# Fitting an antibody to a charged face of SWAP1

How do you grip a surface that water already suits so well? This mostly helical site on Arabidopsis thaliana SWAP1 (SUPPRESSOR-OF-WHITE-APRICOT/SURP RNA-binding domain containing protein 1) mixes basic and acidic side chains with a nonpolar patch, and burying any of those charges has a cost.

Every verdict on binding here comes from a prediction, and the structures too are computed rather than measured.

Target: LPADVAMELNGVLGNLNGTKESIKSAKIWFMQRSPFAPALAEALRDRVFAMDDSDRQMHIVYLANDILFDSLQRRTNLHEFDNEALAFRPILGSMLGRIYHFPQNKEENQSRLEKILQFWASKEVFDQDTISSLEKEMKSGP

Starting antibody Fv: VH: QVQLQESGPGLVKPSQTLSLTCTVSGYSFTDYYIHWVRQAPGQGLEWMGSINPSGGYTSYNQKFKDRLTISKDTSKNQVVLTMTNMDPVDTATYYCARDLYFGQYYFDYWGHGTLVTVSS VL: DIVMTQTPLSLPVTPGEPASISCRASQSVSSYLAWYQQKPGQAPRLLIYDASNRATGIPPRFSGSGYGTDFTLTINNIESEDAAYYFCQQYDNYPYTFGEGTKVEIK

Structure prediction before any mutation:
């Protein structure tokens, strides 16, 4: 990940809060850097692991959700995941798992994360096998 | 079943502060954003603002930013709209609405609306 | 602000016939457009989201299409219960804005 893109990401995440406008602005920034999507997705996962605040962790999950829906609308091959879905697939299980087992707001966030996976399945962001795999990884504890 | 119910005064005098309450039931209060939308008689619908009840984060239509506050009371499953310095042009039916899960700003459930008349 | 223009504003229909309502945005909103139905004295009801997806429980006679600036709600095989007010909403940019609405009436 280029140093200038990494520095910009830090600024974007610093402005991220629970408002839908801040999440949309971060999504627009991310989509403009689509060639870096795998590295950016990994950076978002790493940030969730470094955070001590589950509300802020959930803001990153909402950002990921907004990105995945934007990219879904742009999907050109119905039989393959789009670029952003492919970028997020390898890191979502551990990202969601970090929040699923985080002690702050644990019961509420567990419910929200389960609903997010069901929502992604219902909208075909990912196929059912992928959703099942993500759910298993999310619920797996150490 | 999901329900949203607006309540508050039907009549407010000019320059006074309006306070409306949206009470929700049938779902987890902190899972969905609540929006306020109004419709003046003979006019179209106008989005006023929203709140994320999980953390209390708000977004406002800039038209109202100096007069409008949206707040929450989680213990009562309530969102409150407060708008200062009311004027007769603010006469409208005020709706609360819930967005579709996870930040999509379209509304799967609406309240029935409450008419607020601003008159001397 | 993005202006949403609906046509027609009034639409008399015959049961069993198709009907269409147009919604035009003053700038592109991509697919971030929803359609609602509202009957007198009732809460609005979501019909279509993301331009073309039916909401849960909405009969298949309702369909949406369009992208960018031009959107259409189509009601096939109109039923008497479809007499209502219909409006579109864009949610691409703040402030989110609505069309003026179309009153659908049975002839």

Numbering is sequential along each chain. Antibody residues are marked VH or VL, and unmarked residues belong to the target. Each variant is compared with the parent sequence, the best design so far.

## VH D99->Y and VL N93->Y

VH D99 forms a salt bridge with K20, while VL N93 only grazes K24. What happens if both become tyrosine?

Prediction: The modelled interface deteriorates sharply, and the pair is dropped. No reliable pose emerges. Losing the salt bridge is a plausible cause, but the two swaps cannot be separated.

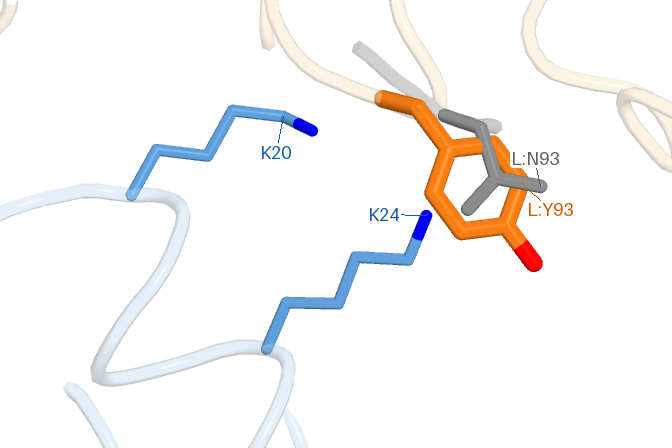
VL N93->Y beside K20 and K24, with the old side chain gray, the new one orange and target residues blue. Each close-up shows one of several predicted models, with close polar atoms joined by dashes; the text follows the consensus of the predictions, so the two can differ.

## VL Y94->W

VL Y94 rests against E21. Does a larger ring make a difference?

Prediction: The variant scores level with the parent sequence, which stays. Tryptophan also reaches K20, but contacts elsewhere come and go, perhaps cancelling out.

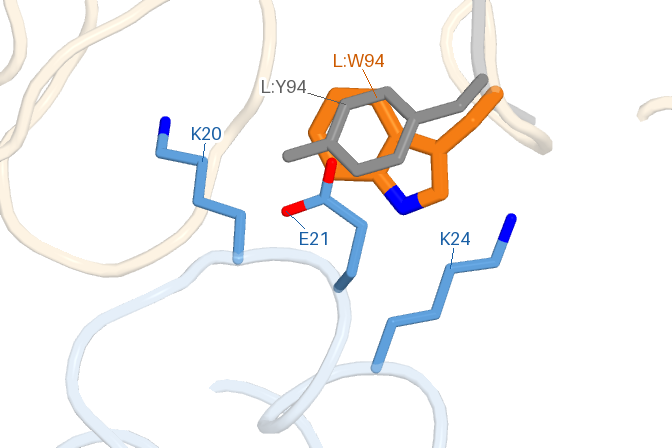
VL Y94->W with K20, E21 and K24.

## VH Y57->D and VL Y94->W

VH Y57 lies against H59 and the loop of N17, G18 and T19. What if it shrinks to aspartate while VL Y94, beside E21, again becomes tryptophan?

Prediction: The predicted effect is strongly positive, and both swaps enter the parent sequence. VH D57 touches N17 and hydrogen-bonds to the G18 backbone, while VL W94 spans K20, E21 and K24. Since tryptophan alone changes little, the gain probably comes from the VH swap or the combination. The loop may prefer a less bulky neighbor.

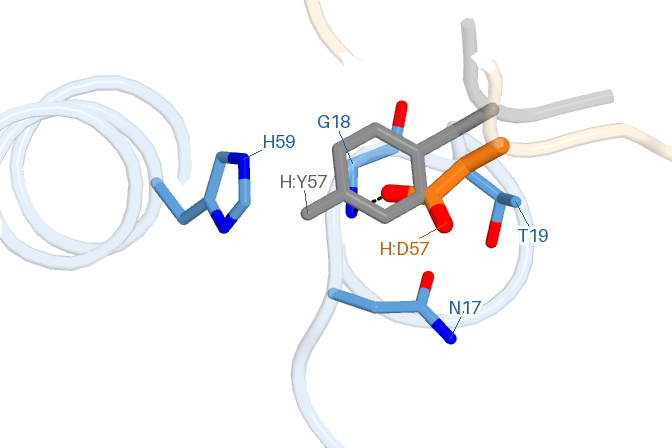
VH Y57->D with N17, G18, T19 and H59.

## VH Y101->F

VH Y101 contacts Y62, R112 and I116 and hydrogen-bonds to the R112 backbone. How much does its hydroxyl matter?

Prediction: The modelled interface holds steady, and the swap is not kept. Phenylalanine retains those neighbors and adds K115, which may offset the missing bond.

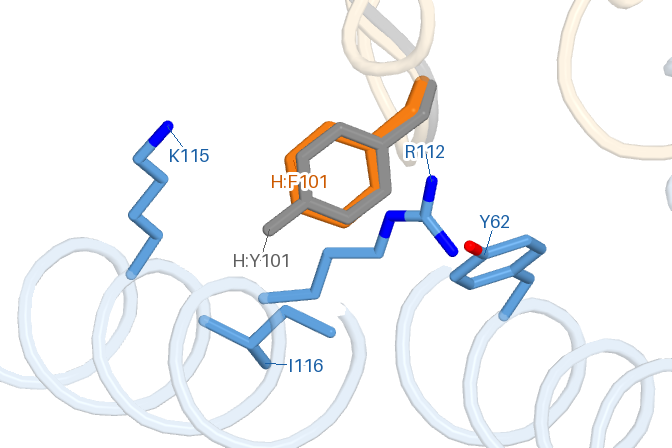
VH Y101->F among Y62, R112, K115 and I116.

## VH Y105->E

VH Y105 leans on K20 and hydrogen-bonds to D66. How does an acid fare here?

Prediction: The predicted effect is neutral, so tyrosine stays. Glutamate still touches K20 and forms a salt bridge with K24, but VL D92 loses its own bridge to that lysine. One ion pair seems simply to replace another.

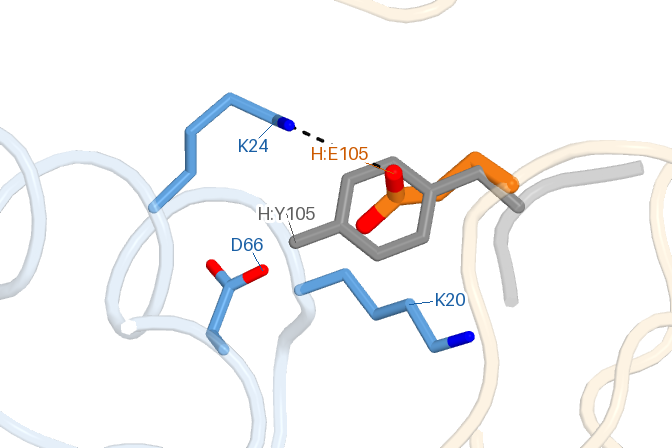
VH Y105->E near K20, K24 and D66.

## VH S54->R

VH S54 hardly reaches D55 and R112. What does a long, positive side chain do near these opposite charges?

Prediction: This variant scores above the parent sequence and replaces it. Arginine forms salt bridges with D55 and E108 and a hydrogen bond with N109. Together these likely outweigh repulsion from nearby R112.

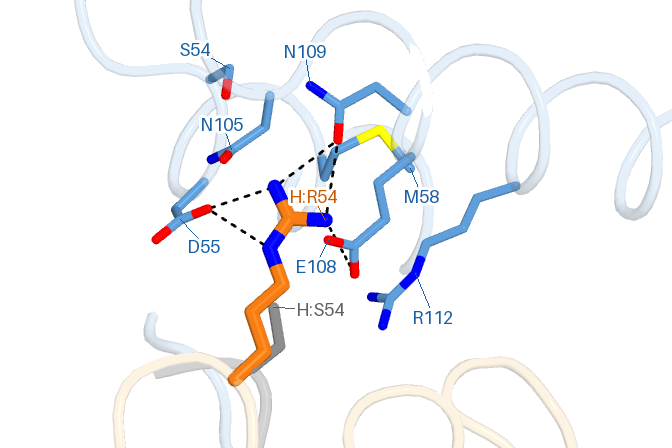
VH S54->R with target residues including D55, E108, N109 and R112.

## VH D57->Q and VL W94->F

VH D57 bonds to the G18 backbone, and VL W94 covers K20, E21 and K24. What follows from a neutral amide and a smaller ring?

Prediction: The modelled interface is about as good as before, and neither swap is retained. Glutamine touches N17 and G18 without the bond. Phenylalanine keeps the same partners, suggesting that a single ring suffices.

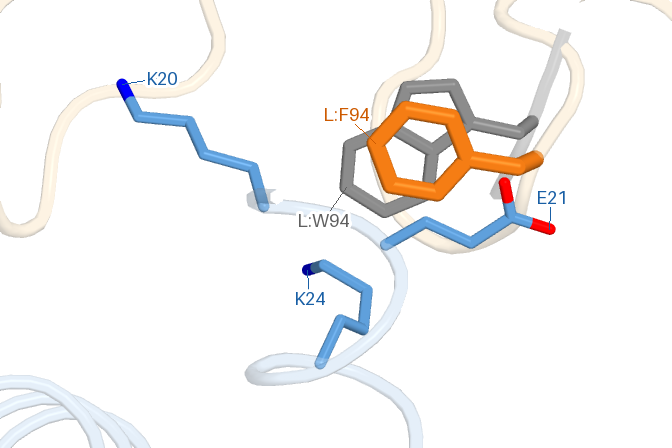
VL W94->F beside K20, E21 and K24.

## VH N52->T

VH N52 also hydrogen-bonds to the G18 backbone. What changes with threonine, another small polar residue?

Prediction: The predicted effect is negative, so asparagine remains. Threonine meets G18 and T19 but lacks the bond, and VH Y101 loses its bond to R112. The shorter, branched side chain probably cannot put its donor in the same place.

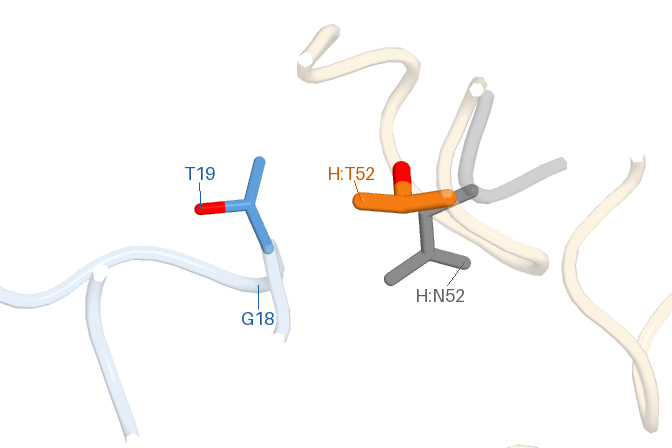
VH N52->T next to G18 and T19.

## VH D57->Q and VH Y101->F

VH D57 and VH Y101 bond to the backbone at G18 and R112, respectively. What if both change together?

Prediction: The variant roughly ties with the parent sequence, which stands. Both bonds vanish, while glutamine stays against G18 and phenylalanine adds K115 and I116. Neither bond appears essential.

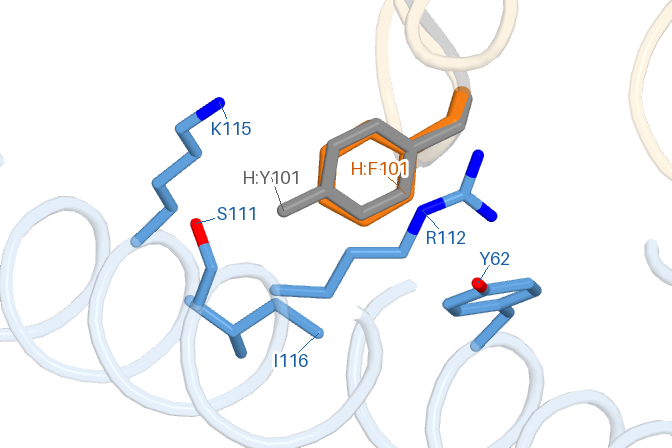
VH Y101->F with Y62, S111, R112, K115 and I116.

## VH D57->Q

And what if VH D57, with its bond to G18, is the only residue replaced?

Prediction: The predicted effect is negligible, and aspartate is kept. Glutamine rests on G18 with neither charge nor hydrogen bond. The earlier gain may therefore owe more to removing tyrosine than to adding an acid.

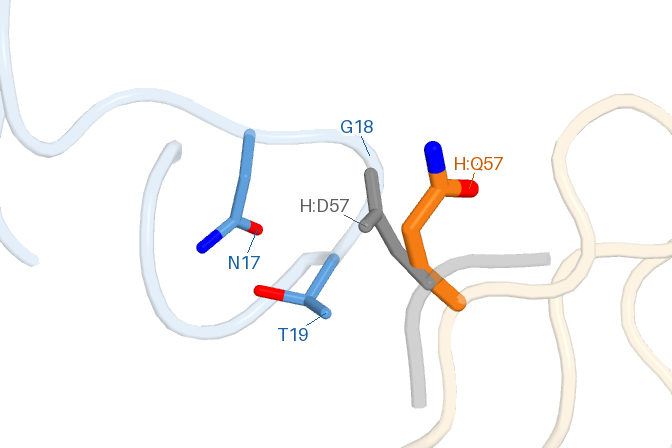
VH D57->Q beside N17, G18 and T19.

## VH Y101->F, VL D92->E and VL W94->F

VH Y101 contacts Y62 and R112, VL D92 holds K24 by a salt bridge and a backbone hydrogen bond, and VL W94 covers K20, E21 and K24. What do two phenylalanines and a longer acid do?

Prediction: The modelled interface improves, and all three swaps carry forward. VH F101 adds K115 and I116, VL F94 keeps the same neighbors, and VL Y32 gains a hydrogen bond to D70. Yet VL E92 only brushes K24. The contacts do not clearly explain the gain, and no single swap can claim it.

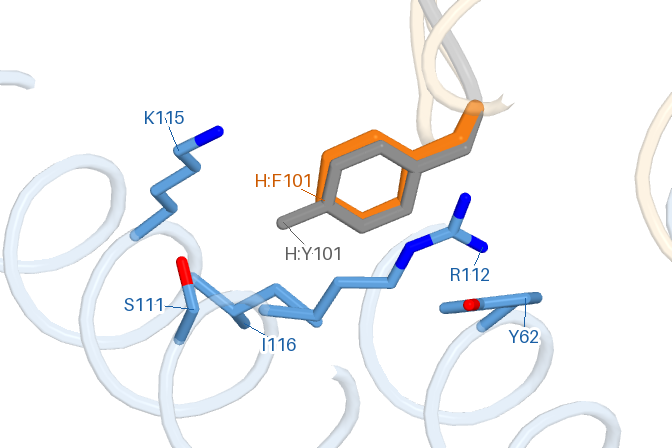
VH Y101->F amid Y62, S111, R112, K115 and I116.

## VH F101->W, VH Q104->E and VL E92->D

VH F101 sits among Y62, R112, K115 and I116, VH Q104 bonds to K20 through its own backbone, and VL E92 skims K24. How do a bigger ring, an extra charge and a shorter acid combine?

Prediction: The trio scores below the parent sequence and is discarded. Those contacts persist, and VH E104 even adds F119, so the cause remains unclear.

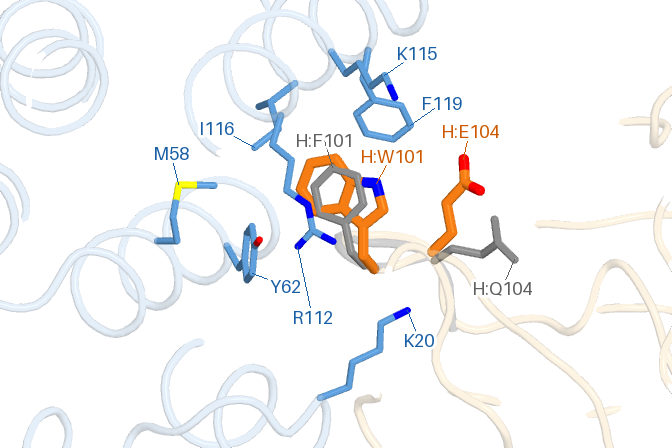
VH F101->W and VH Q104->E with target residues including K20, Y62, I116 and F119.

## VH S28->D and VL E92->D

VH S28 has no lasting target contact, and VL E92 lies at the edge of K24. What does aspartate do at both positions?

Prediction: The predicted effect is slightly negative, leaving the parent sequence in place. Neither residue changes its contacts. The result hints at a preference for VL E92, but the VH swap could equally be responsible.

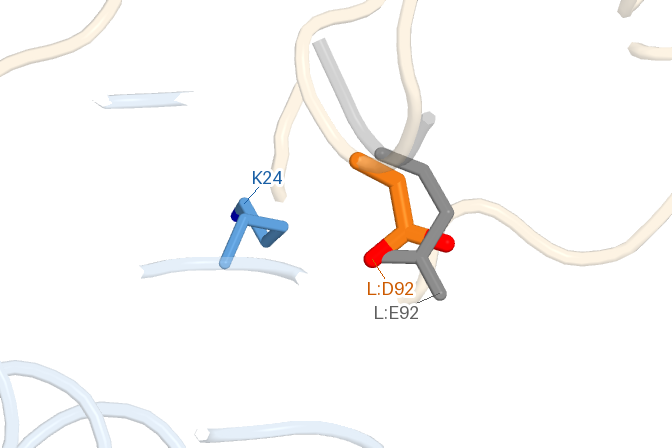
VL E92->D near K24.

## VH Y33->W and VL Y32->R

VH Y33 bonds to the G18 backbone and lies against K20, while VL Y32 bonds to D70. What happens with tryptophan and arginine in their places?

Prediction: The modelled interface deteriorates, and both tyrosines stay. Tryptophan touches G18, T19 and K20 without the bond, and arginine ends up near positive K24 instead of pairing with D70. Either change could account for the decline.

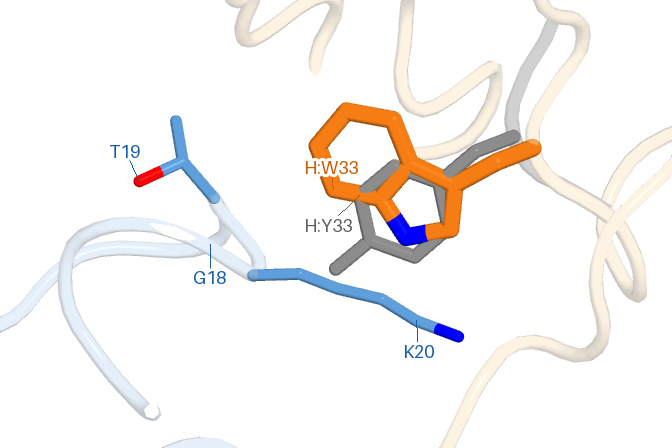
VH Y33->W with G18, T19 and K20.

## What this target wants

The best design combines VH S54->R, VH Y57->D, VH Y101->F, VL D92->E and VL Y94->F. Its interface is confidently predicted and scores far above the start.

Final design: VH: QVQLQESGPGLVKPSQTLSLTCTVSGYSFTDYYIHWVRQAPGQGLEWMGSINPRGGDTSYNQKFKDRLTISKDTSKNQVVLTMTNMDPVDTATYYCARDLFFGQYYFDYWGHGTLVTVSS VL: DIVMTQTPLSLPVTPGEPASISCRASQSVSSYLAWYQQKPGQAPRLLIYDASNRATGIPPRFSGSGYGTDFTLTINNIESEDAAYYFCQQYENFPYTFGEGTKVEIK

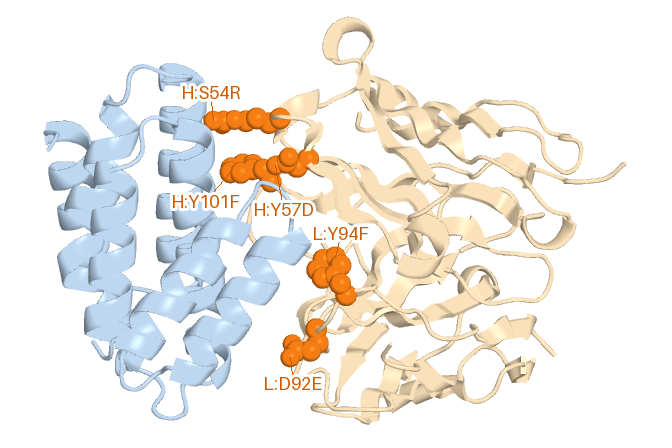
The final complex, with the target pale blue, the antibody pale orange and side chains that differ from the start as orange spheres.

The predictions favor charges with well-placed partners: VH R54 against D55 and E108, and probably VH D99 against K20. At the G18 loop they favor hydrogen bonds from VH N52 and possibly VH Y33, with aspartate or glutamine at VH 57.

Aromatic rings supply much of the modelled packing: VH F101 and VH F102 around Y62 and I116, and VL F94 across K20, E21 and K24. Phenylalanine appears sufficient at these positions, and VL E92 is favored as part of a combination.

The predictions argue against threonine at VH 52 and, less directly, against tyrosine at VH 57, removing the acid at VH 99 or placing a positive charge beside K24.